# Interface edits in an antibody Fv against a bacterial response regulator

The target is a bacterial two-component system response regulatory protein.

Target sequence: MKILFIEDHPLKQAQINKFVVENFSDCQIESKNSYISGLKELIKNHSNYDVLLLDISMPNYDISSEDSGGDWMPLAGKNILKEMYLRDIPTKAIVVTMHGSFDDGTKITELDSELKKEFSDNYIGYVFYSQLNEDWKDKICQLLKTFEK

Starting Fv, numbered sequentially along each chain: VH: DVQLQESGPSLVKPSQTLSLTCSVTGDSVTNDDWSWIRKFPGNRLEYMGFVERSGGAYYNPSLKSRISITRDTSKNQYYLDLNSVTTEDTATYYCANYSGRYWGQGTLVTVSA VL: DIVLTQSPATLSVTPGNSVSLSCRASQSILDLLHWYQQKSHESPRLLIKYASKRLSGIPSRFSGSGSGTDFTLSINSVETEDFGMYFCQQSLLNPFTFGGGTKLEIK

Here is the predicted structure of the unmutated complex.
Amino acid sequence: MKILFIEDHPLKQAQINKFVVENFSDCQIESKNSYISGLKELIKNHSNYDVLLLDISMPNYDISSEDSGGDWMPLAGKNILKEMYLRDIPTKAIVVTMHGSFDDGTKITELDSELKKEFSDNYIGYVFYSQLNEDWKDKICQLLKTFEK
Amino acid sequence: DVQLQESGPSLVKPSQTLSLTCSVTGDSVTNDDWSWIRKFPGNRLEYMGFVERSGGAYYNPSLKSRISITRDTSKNQYYLDLNSVTTEDTATYYCANYSGRYWGQGTLVTVSA
Amino acid sequence: DIVLTQSPATLSVTPGNSVSLSCRASQSILDLLHWYQQKSHESPRLLIKYASKRLSGIPSRFSGSGSGTDFTLSINSVETEDFGMYFCQQSLLNPFTFGGGTKLEIK
Repeated sequence: MKILFIEDHPLKQAQINKFVVENFSDCQIESKNSYISGLKELIKNHSNYDVLLLDISMPNYDISSEDSGGDWMPLAGKNILKEMYLRDIPTKAIVVTMHGSFDDGTKITELDSELKKEFSDNYIGYVFYSQLNEDWKDKICQLLKTFEK
Repeated sequence: DVQLQESGPSLVKPSQTLSLTCSVTGDSVTNDDWSWIRKFPGNRLEYMGFVERSGGAYYNPSLKSRISITRDTSKNQYYLDLNSVTTEDTATYYCANYSGRYWGQGTLVTVSA
Repeated sequence: DIVLTQSPATLSVTPGNSVSLSCRASQSILDLLHWYQQKSHESPRLLIKYASKRLSGIPSRFSGSGSGTDFTLSINSVETEDFGMYFCQQSLLNPFTFGGGTKLEIK
């Protein structure tokens, strides 16, 4: 199983990577840390991946010692799904979020309903990640199980 | 076959609100995302914003809070409201679907005292 | 805002000859660059999406190439119906922006 993980939060990314690799044999995870780096990977290499793990909010560009990453994009994950839809990219997507609401006032339950309606061919569902509990572990396993070989 | 048609005033006074309607036939307004684009004298095009299938709207920051794009699913229409217009808002206004495949014919709106 | 610079501003060509129109972006836009044609008193017509994907119904004499910052629209064996304005447009970042246009005219 090959996973593309588009996520900018280092601790969240590391914890999810570790858990998934430990619980799914022969799993490979490629990570991207911004809207544009994630979108570039999907455009070029989407056929290499069985499933996309996708955060909603991230910077436009990768952050480095010489680059601030540009503007913050509150619904970057939704924009990635929109480009996948427009290009007929068939990759299945699971949203992994730390937030019940977003900077534009949208709640995760409203966003879930929108994504299921707009991107039903790609969007599978969401996982609510928290450092305070392990509920996300069971949920992410449930959603990834159908991609295990 | 999708068709779009703009309607509204051709003349608006400064400081008033410019209101345009796009009538959609051949598909439901709930099945696509819908845009407003304008062309200024001198052939400069500006992407004004769009309304999504889910009902959310996105706007060009240069128009700040004076733009509103809404829709009425029962009439199969979507709308542009542009507040506090000046002569610099004189342009041909187009409705289009988000991908740019379908366009209305355009309507010239002049802002003049 | 991402600035798209089109060159030349005007291009005079004899029908039957081939031309290339340039669009340069102020920063990388991947392949999210789209080409429109607009004739006098008509609405814009989408020719090419994603730098190189020609829409169905568009003549094969139109082709697009490029990625990143430098993009080209090519018209092989220009026909009289091809004269008019050509615009590039980016859809990577809000606000979406258009180039200033290239006028293709009869020589």

Every structure and effect on binding described here comes from computation, not experiment.

## Heavy CDR2 and the nonpolar contacts

The first mutant carries threonine in place of heavy Ser54, and its predicted binding is on par with that of the starting design, which remains the baseline. Serine lies against target Glu114 and hydrogen-bonds to target Glu118 through both side chain and backbone. Threonine gives up those bonds but rests against target Glu114 and Lys117, so the added packing may offset the loss.

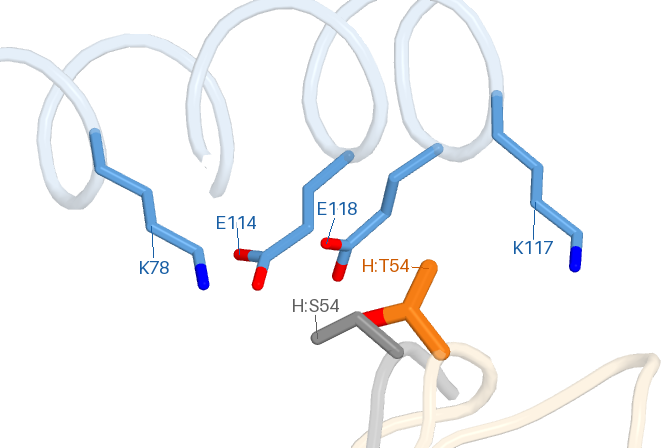
Threonine (orange) in place of heavy Ser54 (gray), with target Lys78, Glu114, Lys117 and Glu118 (blue). Dashes in these pictures mark polar contacts in a single prediction; the discussion ignores those that don't recur across predictions.

Glycine in place of both heavy Ser54 and light Asp31 is predicted to be strongly destabilizing for binding. In the baseline, the serine bonds to target Glu118 and the aspartate forms a salt bridge with target Arg87. The mutant cannot be placed reliably on the target. Losing the charge pair and loosening two loops are plausible causes, though neither edit is tested alone.

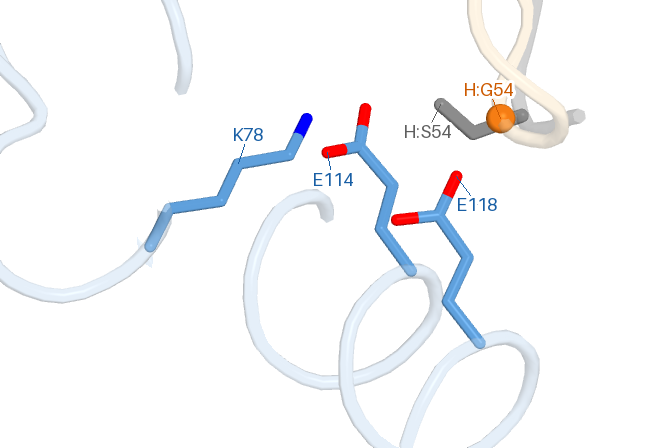
Glycine in place of heavy Ser54, superposed on the baseline pose, with target Lys78, Glu114 and Glu118.

Phenylalanine in place of light Leu32, with valine in place of light Tyr50, is modelled as a large impairment. The leucine sits against target Leu39 and Glu83, while the tyrosine hydrogen-bonds to that glutamate and leans on target Arg87. The new contacts are uncertain, but valine cannot supply the hydroxyl, and phenylalanine may crowd a site suited to leucine.

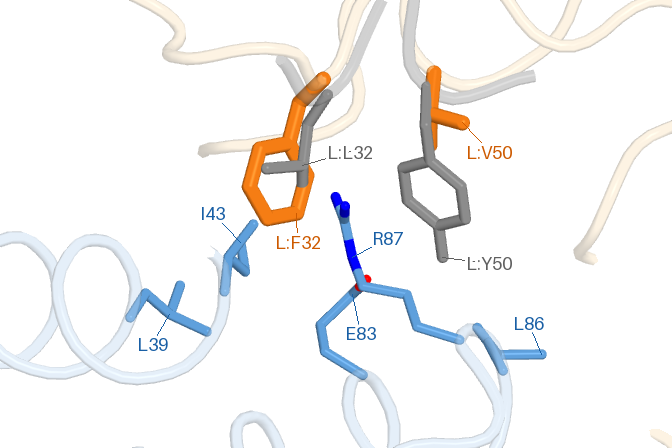
Phenylalanine and valine in place of light Leu32 and Tyr50, with target Leu39, Glu83 and Arg87.

With lysine in place of heavy Tyr98 and phenylalanine in place of light Leu93, binding is expected to be severely compromised. The tyrosine covers target Lys82 and Leu86, and the leucine meets target Tyr35. No dependable arrangement emerges for the mutant. A positive charge beside target Lys82 could be repulsive, although the bulkier light-chain residue may also contribute.

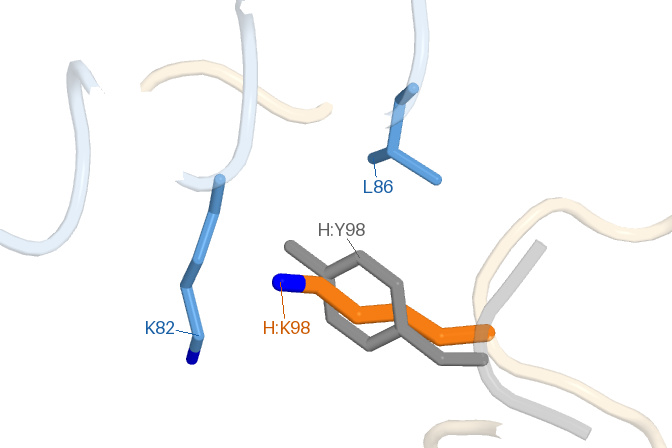
Lysine in place of heavy Tyr98, with target Lys82 and Leu86.

## The light-chain loops and the charged patch at heavy CDR2

Given threonine in place of heavy Gly56 and valine in place of light Leu92, the Fv is predicted to bind more tightly. The glycine has no lasting contact, whereas threonine grazes target Lys78 and Glu114. Valine exchanges the leucine's packing against target Ile36 for a hydrogen bond from its own backbone to target Tyr35. Heavy Arg53 also gains a bond to the backbone of target Glu118. The loops may settle more closely, but the credit cannot be divided. Both edits enter the baseline.

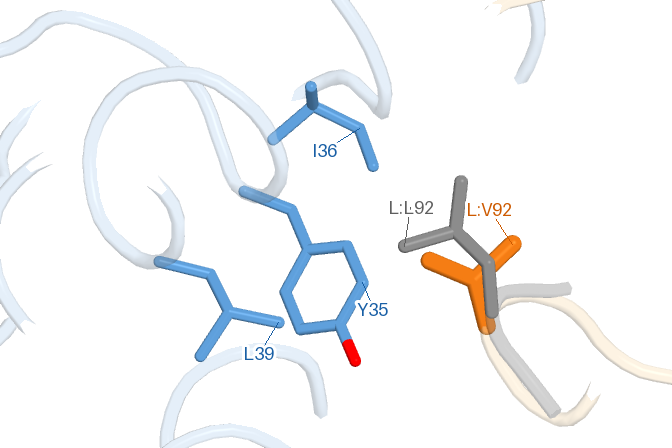
Valine in place of light Leu92, with target Tyr35, Ile36 and Leu39.

The next mutant has aspartate in place of heavy Glu52 and lysine in place of light Tyr50, and its computed binding is far weaker than the baseline's. The glutamate bridges target Lys78 and Lys82, despite lying near target Glu114 and Glu118. Without a trustworthy mutant structure, the causes are conjectural: aspartate may fall short of the lysines, and the new lysine puts a positive charge where tyrosine meets target Arg87.

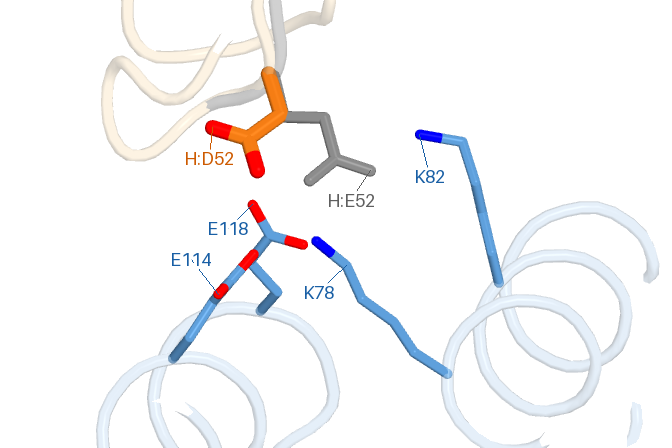
Aspartate in place of heavy Glu52, superposed on the baseline pose, with target Lys78, Lys82, Glu114 and Glu118.

For valine in place of light Gln27 and methionine in place of light Leu30, the predicted verdict is a large destabilization. The glutamine rests on target Tyr61, and the leucine nestles among target Ile36, Leu39 and Lys40. The mutant's position is unresolved. Valine may lack the reach of glutamine, and flexible methionine may fit this helical surface less well than branched leucine.

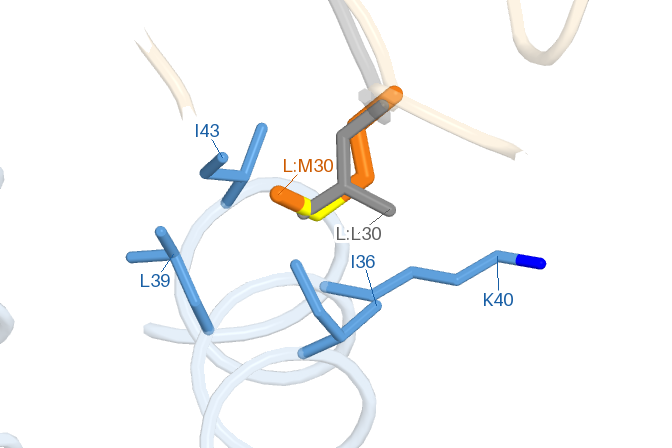
Methionine in place of light Leu30, with target Ile36, Leu39, Lys40 and Ile43.

Isoleucine in place of heavy Phe50, aspartate in place of heavy Ser54 and alanine in place of light Leu30 together give a severe predicted impairment. In the baseline, the phenylalanine only brushes target Lys82, while the serine now bonds to both target Glu114 and Glu118. No convincing complex is obtained. Aspartate would probably repel those glutamates, and alanine would forfeit much of the leucine's hydrophobic contact.

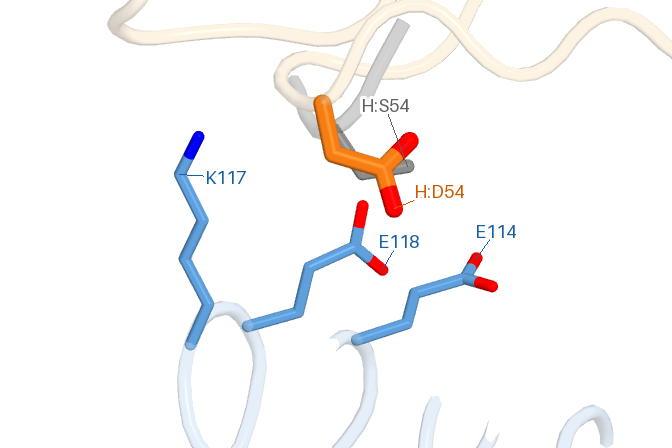
Aspartate in place of heavy Ser54, superposed on the baseline pose, with target Glu114, Lys117 and Glu118.

If leucine stands in place of heavy Arg53, heavy Tyr58 and light Gln27, binding is expected to suffer. Heavy Leu53 touches target Glu118 but lacks the arginine's bond to that residue's backbone and its contact with target Tyr85. Heavy Leu58 loses the tyrosine's hydrogen bond to target Lys78, and heavy Ser54 loses its side-chain bond and packing with target Glu118. Light Leu27 still meets target Tyr61, so the heavy-chain losses seem the likelier cause.

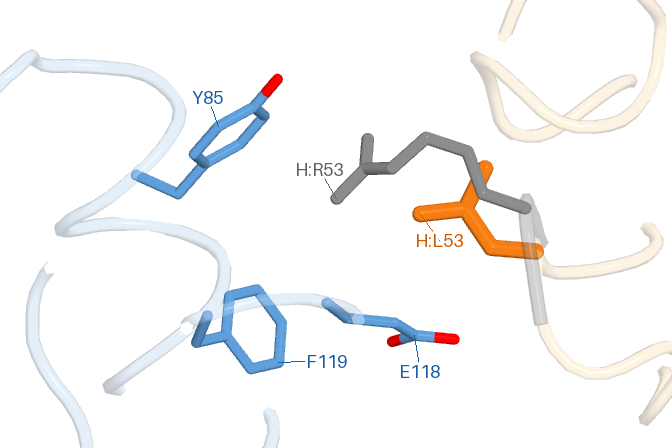
Leucine in place of heavy Arg53, with target Tyr85, Glu118 and Phe119.

With histidine alone in place of light Leu32, the Fv is predicted to bind more loosely. Histidine keeps the contact with target Glu83 and adds a hydrogen bond to it, but no longer meets target Leu39. Across the interface, heavy Arg53 and Ser54 each lose a hydrogen bond with target Glu118, although heavy Glu52 escapes that residue's like charge. The new bond apparently does not repay these losses, and leucine stays.

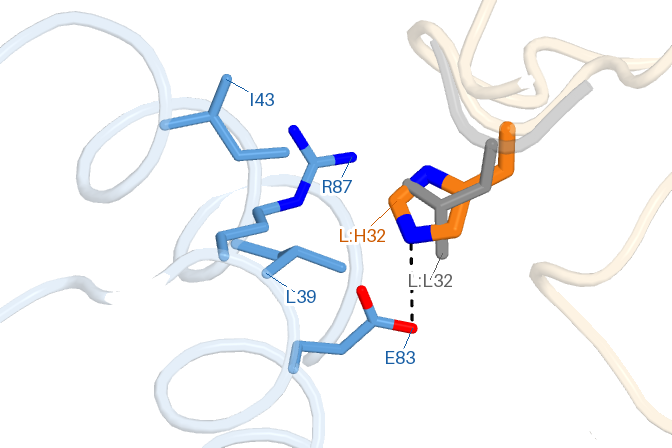
Histidine in place of light Leu32, with target Leu39, Ile43, Glu83 and Arg87.

## The CDR3 loops and their neighbours

A mutant with glutamine in place of heavy Ser99 shows stronger computed binding than the baseline. Serine makes no persistent contact, whereas the longer glutamine reaches target Leu86, presumably using its methylene groups to cover the nonpolar side chain. Heavy Arg53 also gains packing against target Glu118. The gain belongs to this single edit, which is carried forward.

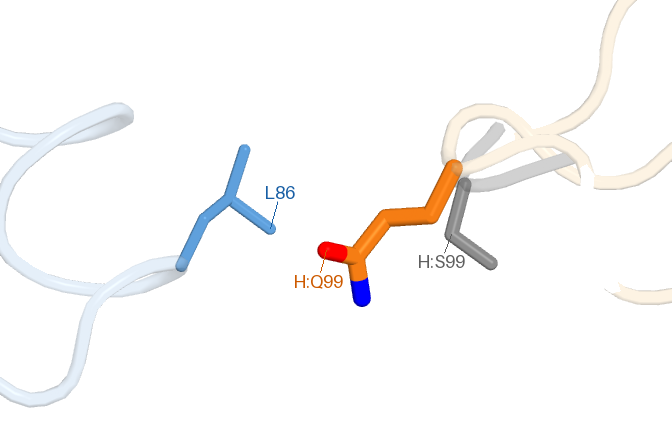
Glutamine in place of heavy Ser99, with target Leu86.

Phenylalanine in place of heavy Tyr59, isoleucine in place of heavy Arg101 and glycine in place of light Asn94 are jointly predicted to stabilize binding. None of the original residues holds a steady contact, nor does the isoleucine. The glycine backbone, however, hydrogen-bonds to target Asp71, and the new phenylalanine skims target Trp72, against which heavy Tyr47 and Phe50 now pack. Closer approach to this target loop may outweigh a new proximity of like charges between heavy Asp33 and target Glu118. No edit is isolated, and all three join the baseline.

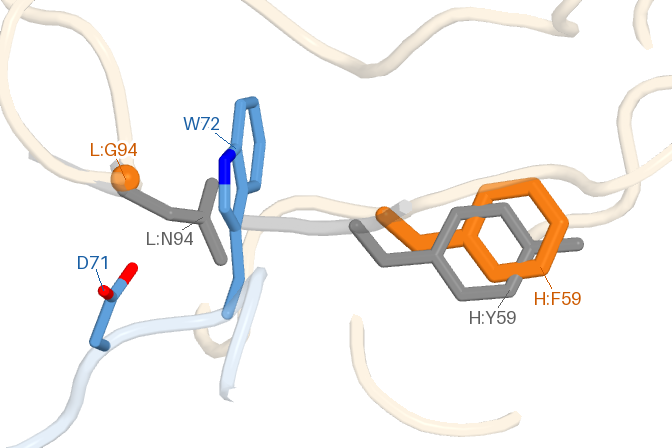
Glycine in place of light Asn94 and phenylalanine in place of heavy Tyr59, with target Asp71 and Trp72.

Phenylalanine in place of heavy Tyr98 is a predicted impairment. Both rings lie against target Lys82 and Leu86, so the contacts do not explain the difference. The hydroxyl appears to matter, and tyrosine is retained.

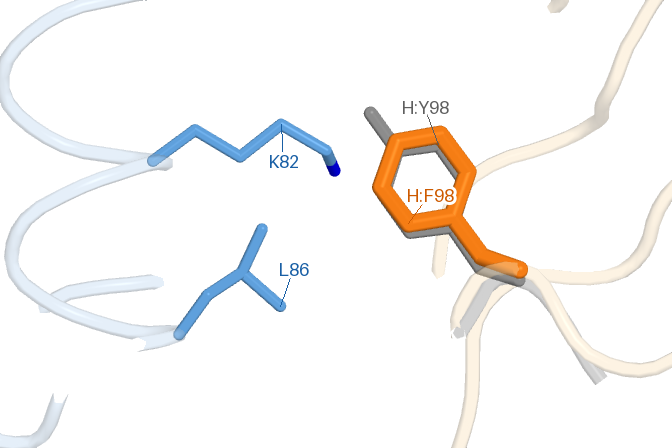
Phenylalanine in place of heavy Tyr98, with target Lys82 and Leu86.

With leucine in place of heavy Gln99, tryptophan in place of light Asp31 and tyrosine in place of light Leu32, binding is expected to be greatly compromised. The replaced residues respectively contact target Leu86, pair with target Arg87, and cover target Leu39 and Glu83. The mutant has no well-defined binding geometry. Removing a salt bridge and crowding two large rings into light CDR1 are possible causes, but the heavy-chain edit cannot be excluded.

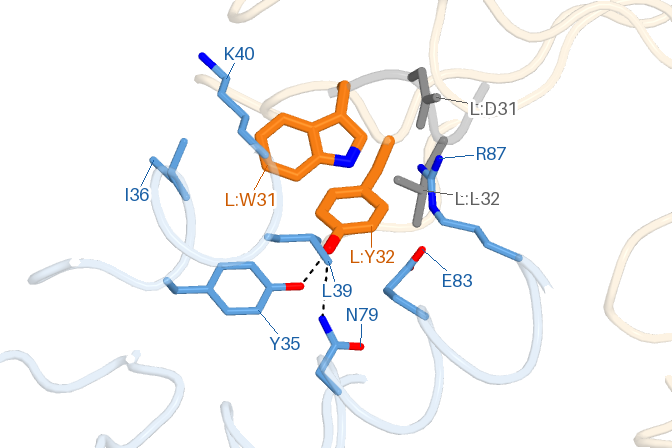
Tryptophan and tyrosine in place of light Asp31 and Leu32, with target Ile36, Leu39, Glu83 and Arg87.

## The assembled interface

The best design combines heavy Thr56, Phe59, Gln99 and Ile101 with light Val92 and Gly94. Its interface is modelled with confidence, and its predicted binding is far stronger than that of the starting Fv.

Final sequence: VH: DVQLQESGPSLVKPSQTLSLTCSVTGDSVTNDDWSWIRKFPGNRLEYMGFVERSGTAYFNPSLKSRISITRDTSKNQYYLDLNSVTTEDTATYYCANYQGIYWGQGTLVTVSA VL: DIVLTQSPATLSVTPGNSVSLSCRASQSILDLLHWYQQKSHESPRLLIKYASKRLSGIPSRFSGSGSGTDFTLSINSVETEDFGMYFCQQSVLGPFTFGGGTKLEIK

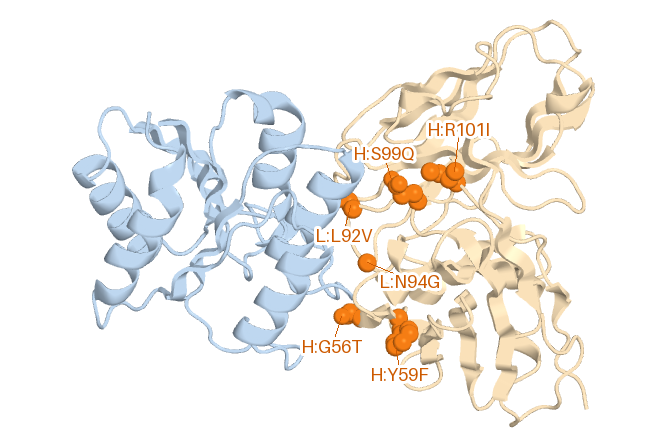
The final complex, with the target pale blue, the Fv pale orange and side chains that differ from the start as orange spheres.

In the heavy chain, the predictions favor acidic Asp33 and Glu52 facing target Lys82, with the glutamate also reaching target Lys78. Heavy Arg53, Ser54 and Tyr58 supply the surrounding hydrogen bonds, and threonine is tolerated for the serine. Single edits support tyrosine at heavy position 98 and glutamine at 99, both against target Leu86.

In the light chain, the favored design keeps aliphatic Leu30 and Leu32 on target Leu39. It pairs light Asp31 with target Arg87, light Tyr50 with target Glu83, and light Gln27 with target Tyr61. Small residues at light positions 92 and 94 accompany new backbone hydrogen bonds, while aromatic residues from both chains gather around target Trp72.

The predictions argue most directly against phenylalanine at heavy position 98 and histidine at light position 32. On the less certain evidence of combined edits, they also favor avoiding shortened or deleted salt-bridge partners, new charges beside like charges, leucine for the polar contacts of heavy CDR2, and bulky rings in light CDR1.